# Designing a helical minibinder against a Clostridioides difficile PEP-utilizing kinase

This site on the PEP-utilizing kinase of Clostridioides difficile posed a mixed chemical problem. Much of it was loop, with exposed backbone and small polar side chains interspersed among hydrophobic ones, so a binder had to bury nonpolar surface without stranding polar groups.

Target sequence, possibly a single domain: MLTGIGTSTGVVTAPACVLNSPADFESFQPGSVLVAVTTTPAWTPLFSSASAIVTDIGGPLSHSSIVAREYGIPAVMATHIATRTIKSGQMITVDGLAGTVTFDE

Starting 75-residue binder: SSPRERRLLRREAESYADYYAGIEDPAEKIFTAEAIIEQLDFALGVVGDDDDDDAFIRYAKRRKREFEEAIRRLR

This is the structural model for those sequences.
Amino acid sequence: MLTGIGTSTGVVTAPACVLNSPADFESFQPGSVLVAVTTTPAWTPLFSSASAIVTDIGGPLSHSSIVAREYGIPAVMATHIATRTIKSGQMITVDGLAGTVTFDE
Amino acid sequence: SSPRERRLLRREAESYADYYAGIEDPAEKIFTAEAIIEQLDFALGVVGDDDDDDAFIRYAKRRKREFEEAIRRLR
């Protein structure tokens, strides 16, 4: 289980997709949880197809959080270790109210 | 934006520097510094960056320059 700051409420279970750079955008599978160090406006096109957002850094006023709230998808920020702990394809449950990410095996 | 929002943004930005300091791999440092710069630019947009005397605006601009310099040295 990972913990962070819940910044957009909701609960979703979906496969993770860990993205480390814009070069990885083509590999993003619609419906996946977007897992990244952080996001910027260049990443915004992915949010329309993401089921949730999880980041290593950020907080309530980060780009990721603001856009996640606009799109109504769960977000957990400031996990510190999500990109190093979660693997693409792994089933995870994101709770944007509790600020938790749990692993479904 | 409010003074409370500026305090939150300042604490978030300070955490970016702490996160960056823990990275050893040069390629990961470059990627992370680029992402932090873009996040700082986003934060400047939230507060409105028309007051160079604002403490957060000065902080964010200084950090942005530091990360830009760090990228140049790593490349």

All structures and binding effects here were computational estimates that would need to be checked by experiment. Each round applied mutations to the best binder so far, called the current lead.

## 1. Glu12Leu/Tyr19Ile

In the binder's first helix, Glu12 lay against target Gly58 and Gly59 and hydrogen-bonded to the Leu61 backbone. Binder Tyr19 bonded to target Asp56 and contacted Ile57 and His80. The variant scored below the starting design. It had no reliable pose, possibly because neither aliphatic replacement could supply those hydrogen bonds.

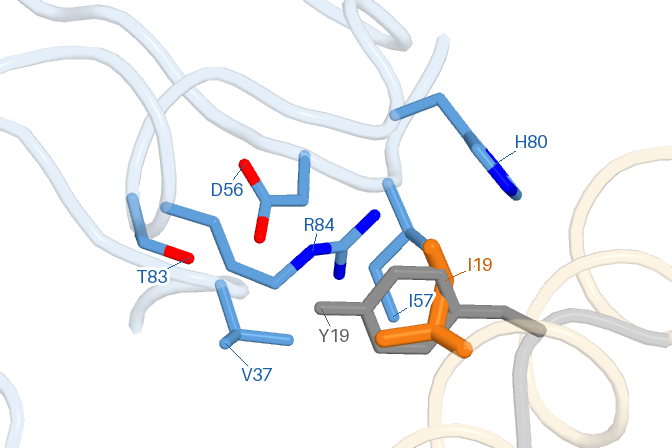
Tyr19Ile near target Asp56, Ile57 and His80, with the old side chain gray, the new one orange and target residues blue. Only one of the repeated predictions is pictured each time, with dashes for its possible hydrogen bonds; the text counts only contacts that most of the models share.

## 2. Leu8Phe/Tyr16Leu

On the same helix, Leu8 touched target Leu61, and Tyr16 touched target Ile57. The pair was predicted to weaken binding. Its placement was uncertain, but a bulky ring may have suited position 8 poorly, or leucine may have covered less of the target than tyrosine.

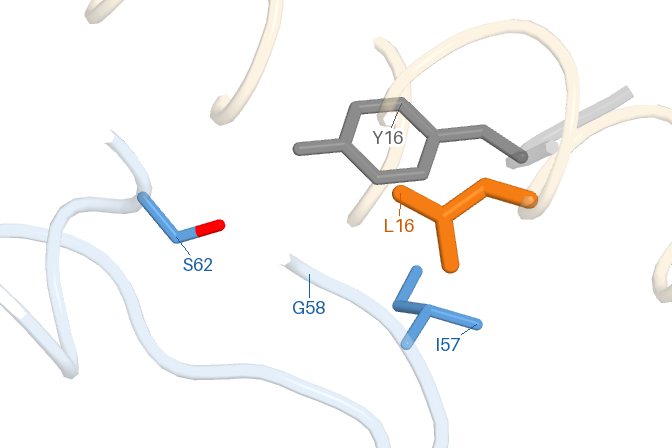
Tyr16Leu, overlaid on the earlier design's pose, near target Ile57, Gly58 and Ser62.

## 3. Ile23Leu/Phe31Tyr

Binder Ile23 sat in a loop without lasting target contact, while Phe31, on the second helix, met target Asn20 and Val37. The modelled interface improved, and this became the current lead.

Tyr31 kept those neighbors, added target Ser21 and hydrogen-bonded to the Asn20 backbone. Binder Glu12 gained contact with target Leu61 and a bond to the Ser62 backbone. Leu23 still had no steady partner. A hydroxyl plausibly suited this polar edge, although neither mutation was tested alone.

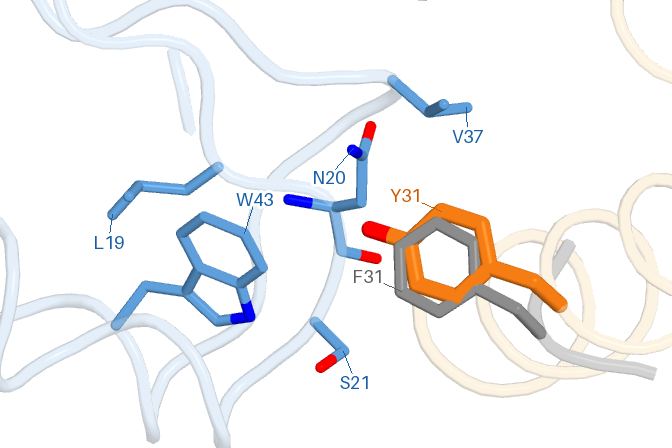
Phe31Tyr beside target Asn20, Ser21, Val37 and Trp43.

## 4. Tyr19Lys/Phe42Arg

Binder Tyr19 engaged target Asp56, Ile57 and His80, and second-helix Phe42 rested against target Ser62, His63 and Ile66. This variant scored far below the current lead and could not be placed reliably. Flexible cations probably substituted poorly for broad aromatic faces, even with an aspartate near position 19.

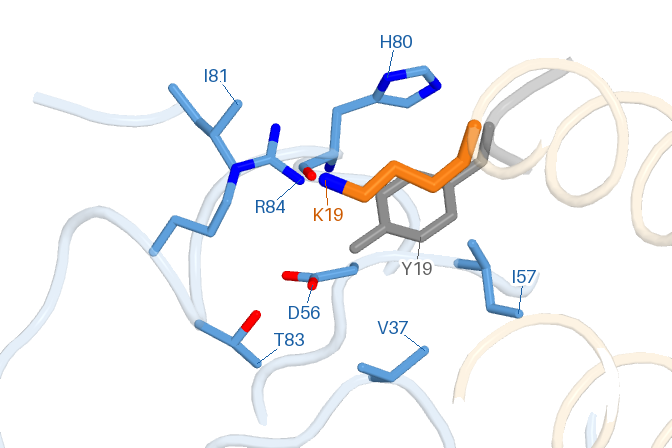
Tyr19Lys, overlaid on the earlier design's pose, near target Asp56, Ile57 and His80.

## 5. Tyr19Phe/Gln39Asp

The binder's Tyr19 was hydrogen-bonded to target Asp56, while second-helix Gln39 only grazed target Thr38 to Thr40, Ser62 and His63. The modelled interface deteriorated, leaving no dependable pose. Phenylalanine kept the ring but lacked the hydroxyl, and aspartate shortened the reach of position 39. Either could have been responsible.

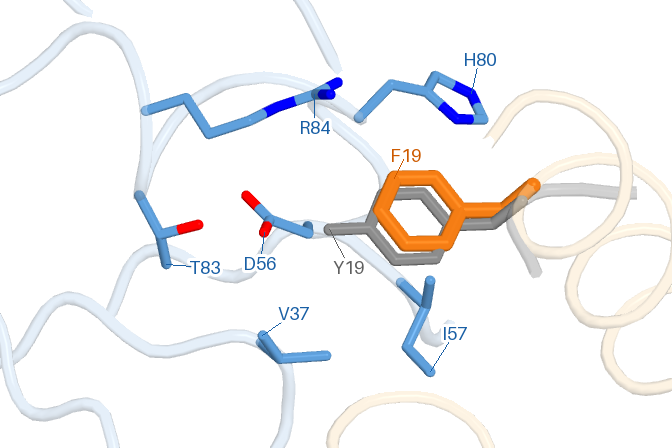
Tyr19Phe near target Val37, Asp56, Ile57 and His80.

## 6. Leu9Tyr/Glu28Pro

First-helix Leu9 contacted target Leu61, and second-helix Glu28 brushed target Arg84. Together, the mutations were predicted to weaken binding. The resulting pose was uncertain. Tyrosine may have crowded the leucine contact, or proline, which lacks a backbone NH, may have disturbed the helix.

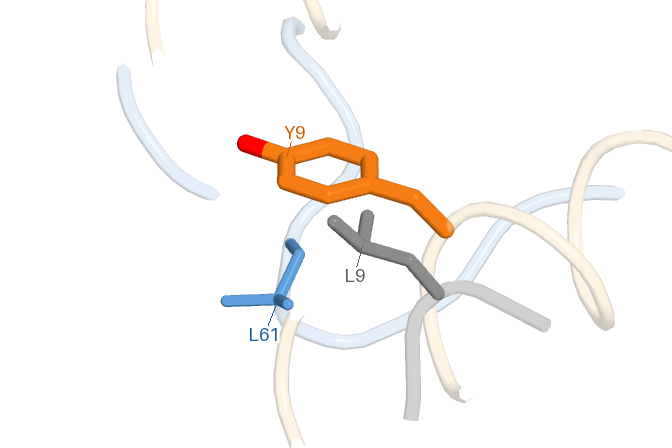
Leu9Tyr beside target Leu61.

## 7. Glu12Leu/Glu38Leu

Binder Glu12 bonded to the backbone of target Leu61 and Ser62, and second-helix Glu38 bonded to target Thr40. The modelled interface deteriorated sharply. No trustworthy pose emerged, but losing both carboxylates would likely have left polar target groups facing hydrocarbon.

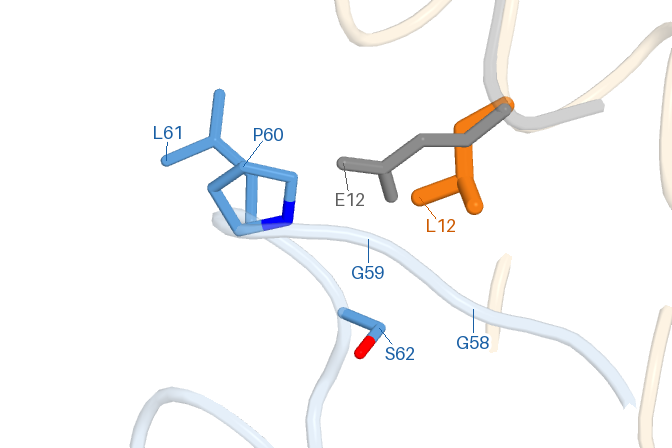
Glu12Leu at the target loop from Gly58 to Ser62.

## 8. Leu8Ile/Val46Leu

Binder Leu8 touched target Leu61, whereas Val46, on the second helix, had no consistent target contact. The pair scored above the current lead and replaced it. Ile8 retained the contact with target Leu61, and Leu46 reached target Ile66. The longer side chain at 46 may have extended the hydrophobic interface, though the two contributions were not separated.

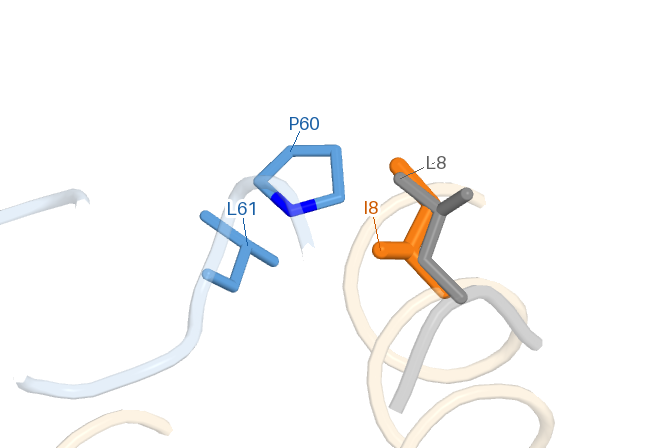
Leu8Ile beside target Pro60 and Leu61.

## 9. Ile8Leu/Glu12Lys

Binder Ile8 lay against target Leu61, while Glu12 touched target Gly59 and Leu61 and bonded to the loop's backbone. Binding was predicted to weaken greatly, and the variant had no reliable placement. Leu8 had been present in earlier leads, which made lysine the likelier cause. Like leucine, its side chain could not accept hydrogen bonds from backbone NH groups.

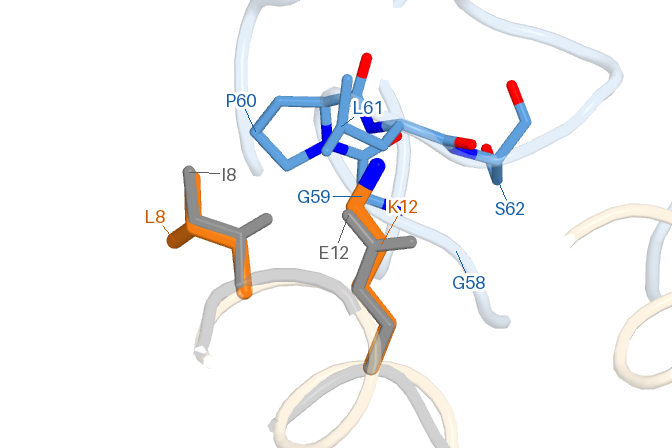
Glu12Lys and Ile8Leu, overlaid on the earlier design's pose, beside target Gly58 to Ser62.

## 10. Ile8Phe/Gln39Asn

In the current lead, Ile8 contacted target Leu61, and Gln39 hydrogen-bonded to target Thr38 and the Thr39 backbone. The variant scored below that lead.

Phe8 still met target Leu61. Asn39 kept the backbone bond but lost the one to target Thr38, and binder Tyr16 lost contact with target Gly58. Asparagine, like aspartate earlier, may have been too short, although Phe8 had also now appeared in two lower-scoring variants.

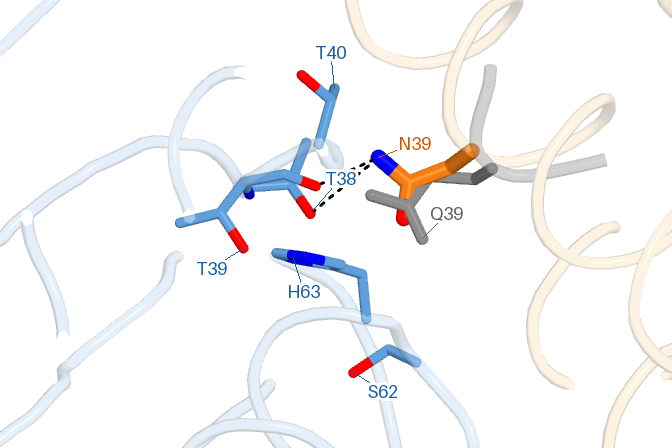
Gln39Asn near target Thr38, Thr39, Ser62 and His63.

## 11. Tyr19Leu/Tyr31Asp

Binder Tyr19 covered target Val37, Asp56 and Ile57 and bonded to Asp56. Binder Tyr31 touched target Asn20 and Ser21 and bonded to the Asn20 backbone. The modelled interface deteriorated severely. Leu19 retained only target Ile57, and Asp31 held no steady contact. The smaller side chains apparently could not provide tyrosine's combination of ring surface and a far-reaching hydroxyl.

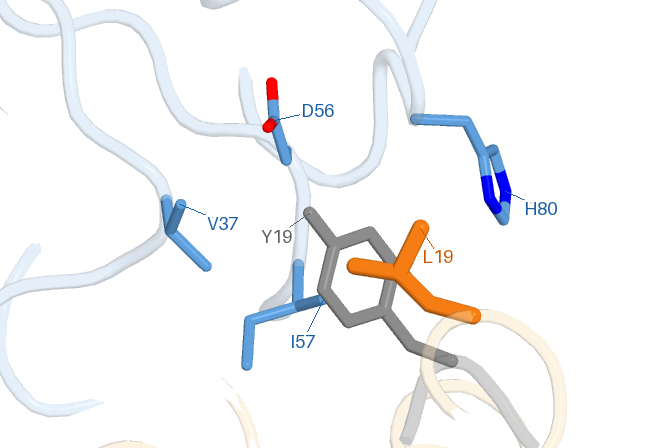
Tyr19Leu near target Val37, Asp56 and Ile57.

## 12. Thr32Leu/Gln39Glu

On the second helix, Thr32 had no persistent target contact, and Gln39 bonded to target Thr38 and the Thr39 backbone. The pair was predicted to strengthen binding and became the current lead.

Leu32 lightly touched target Val37, Thr38 and Ile57, and Glu39 bonded instead to the backbone of target His63. Binder Tyr31 gained contact with target Pro22 but lost its bond to Asn20. Glutamate may have offered both the length and the charge to engage a backbone NH at the start of a target helix, but Leu32 could also have contributed.

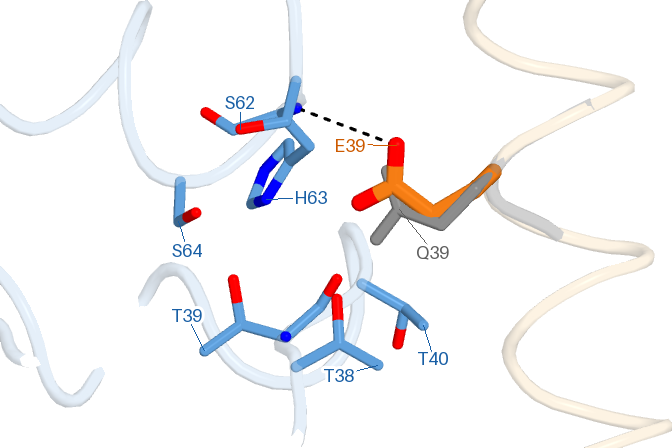
Gln39Glu near target Thr38, Thr39, Ser62 and His63.

## 13. Asp50Gly/Glu68Lys

Neither binder residue, Asp50 in a loop or Glu68 in the third helix, touched the target consistently. The variant scored about level with the current lead, which was retained. Both replacements also lacked steady contacts, which probably explained the indifference.

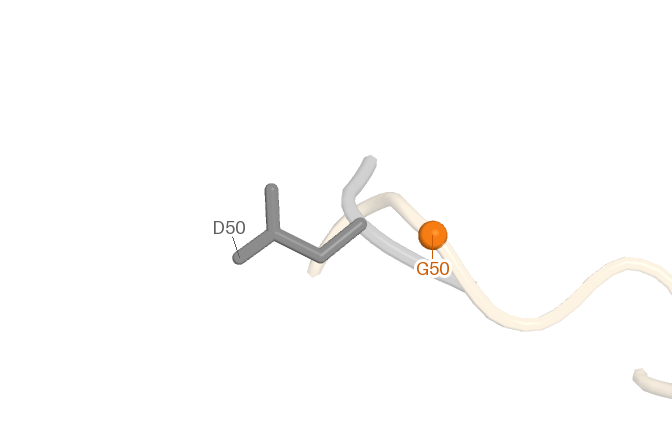
Asp50Gly, with no target residue close enough to draw.

## 14. Ser15Gly/Glu68Lys

First-helix Ser15 and third-helix Glu68 had no stable target contacts. The modelled interface improved, and both mutations were carried forward. Gly15 just grazed target Ile57, Lys68 remained without a partner, and binder Glu38 lost its bond to target Thr40. The previous round hinted that Gly15 mattered more than Lys68, but the contacts did not explain the gain.

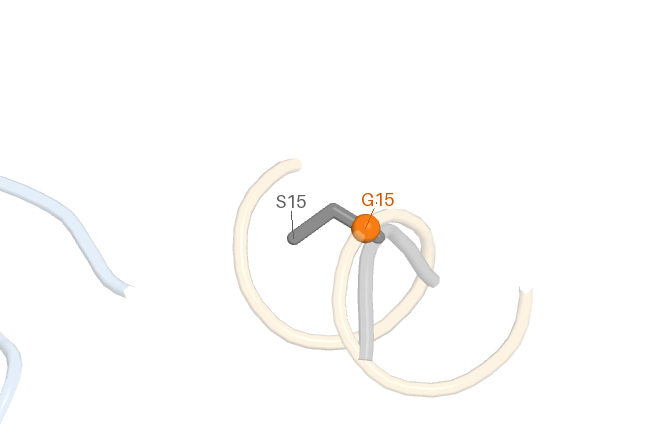
Ser15Gly, with no target residue close enough to draw.

## 15. Glu5Met/Glu39Arg

Near the binder's N-terminus, Glu5 touched target Leu61, while Glu39 bonded to the backbone of target His63. This variant fell far below the current lead in score, with no credible pose. Arginine would have put a bulky, positive donor where an acceptor seemed to fit, though methionine's share was unknown.

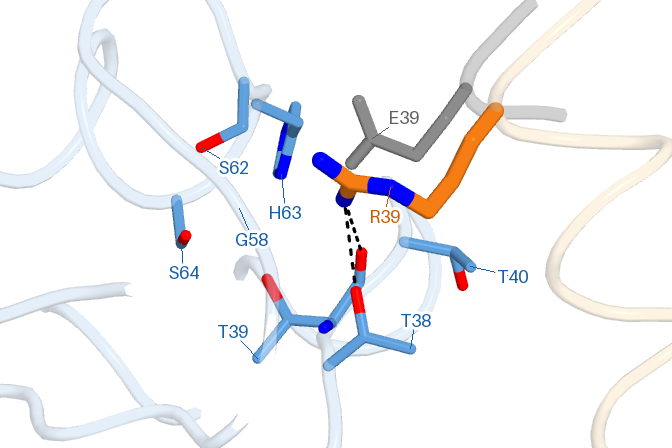
Glu39Arg near target Thr38, Ser62, His63 and Ser64.

## 16. Asp52Gly/Asp54Ala

Both binder aspartates lay in a loop with no lasting target contact. Predicted binding was essentially unchanged, and the current lead stayed. Gly52 and Ala54 made no steady contacts either, suggesting that these charges mattered little to the interface.

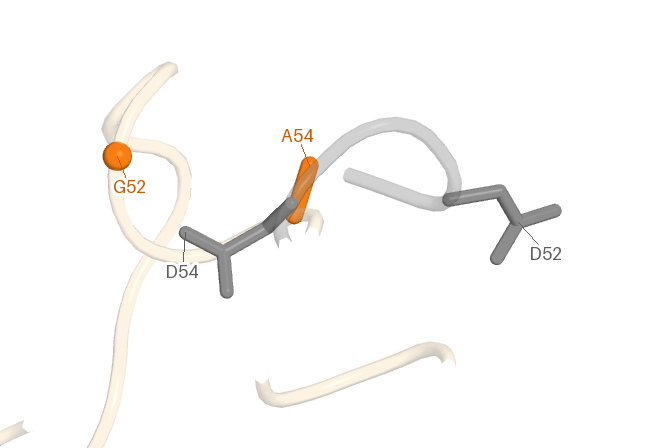
Asp52Gly and Asp54Ala, with the old binder overlaid on the new pose and no target residue close enough to draw.

## The final design

The best design came from round 14 and carried Leu8Ile/Ser15Gly/Ile23Leu/Phe31Tyr/Thr32Leu/Gln39Glu/Val46Leu/Glu68Lys. It scored far above the start, and its interface was predicted with confidence.

Final sequence: SSPRERRILRREAEGYADYYAGLEDPAEKIYLAEAIIEELDFALGLVGDDDDDDAFIRYAKRRKREFKEAIRRLR

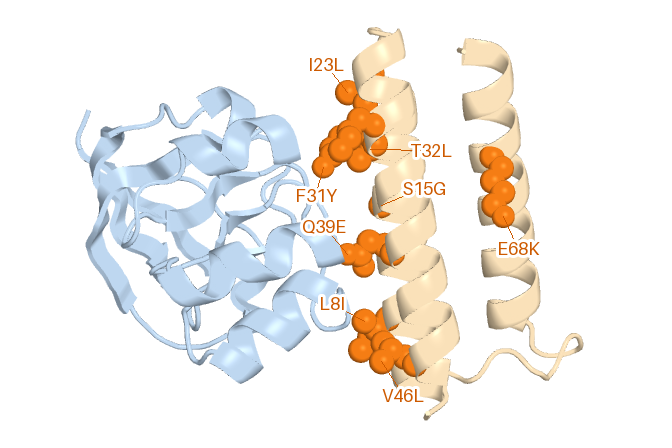
The final complex, with the target pale blue, the binder pale orange and side chains that differ from the start as orange spheres.

## What the predictions favored

The predictions favored hydrophobic cover for the target's exposed nonpolar residues. Binder Ile8 and Leu9, along with Glu5, surrounded target Leu61. Binder Tyr16 lay over target Ile57, and Phe42 and Leu46 met target Ile66.

They also favored long acidic side chains facing the target backbone, with binder Glu12 bonding to target Leu61 and Ser62, and binder Glu39 to target His63. Binder Glu38 rested against target Thr40. Tyrosines suited the mixed polar and nonpolar patches: binder Tyr19 bonded to target Asp56 while covering Val37 and Ile57, and binder Tyr31 finally bonded to target Trp43 while touching Ser21 and Pro22.

Because mutations came in pairs, the warnings were tentative. The predictions argued against leucine or lysine at binder position 12, shorter or positive side chains at 39, and aromatic rings at 8 or 9. They also disfavored stripping the rings from 16, 31 or 42, and every replacement tried for Tyr19.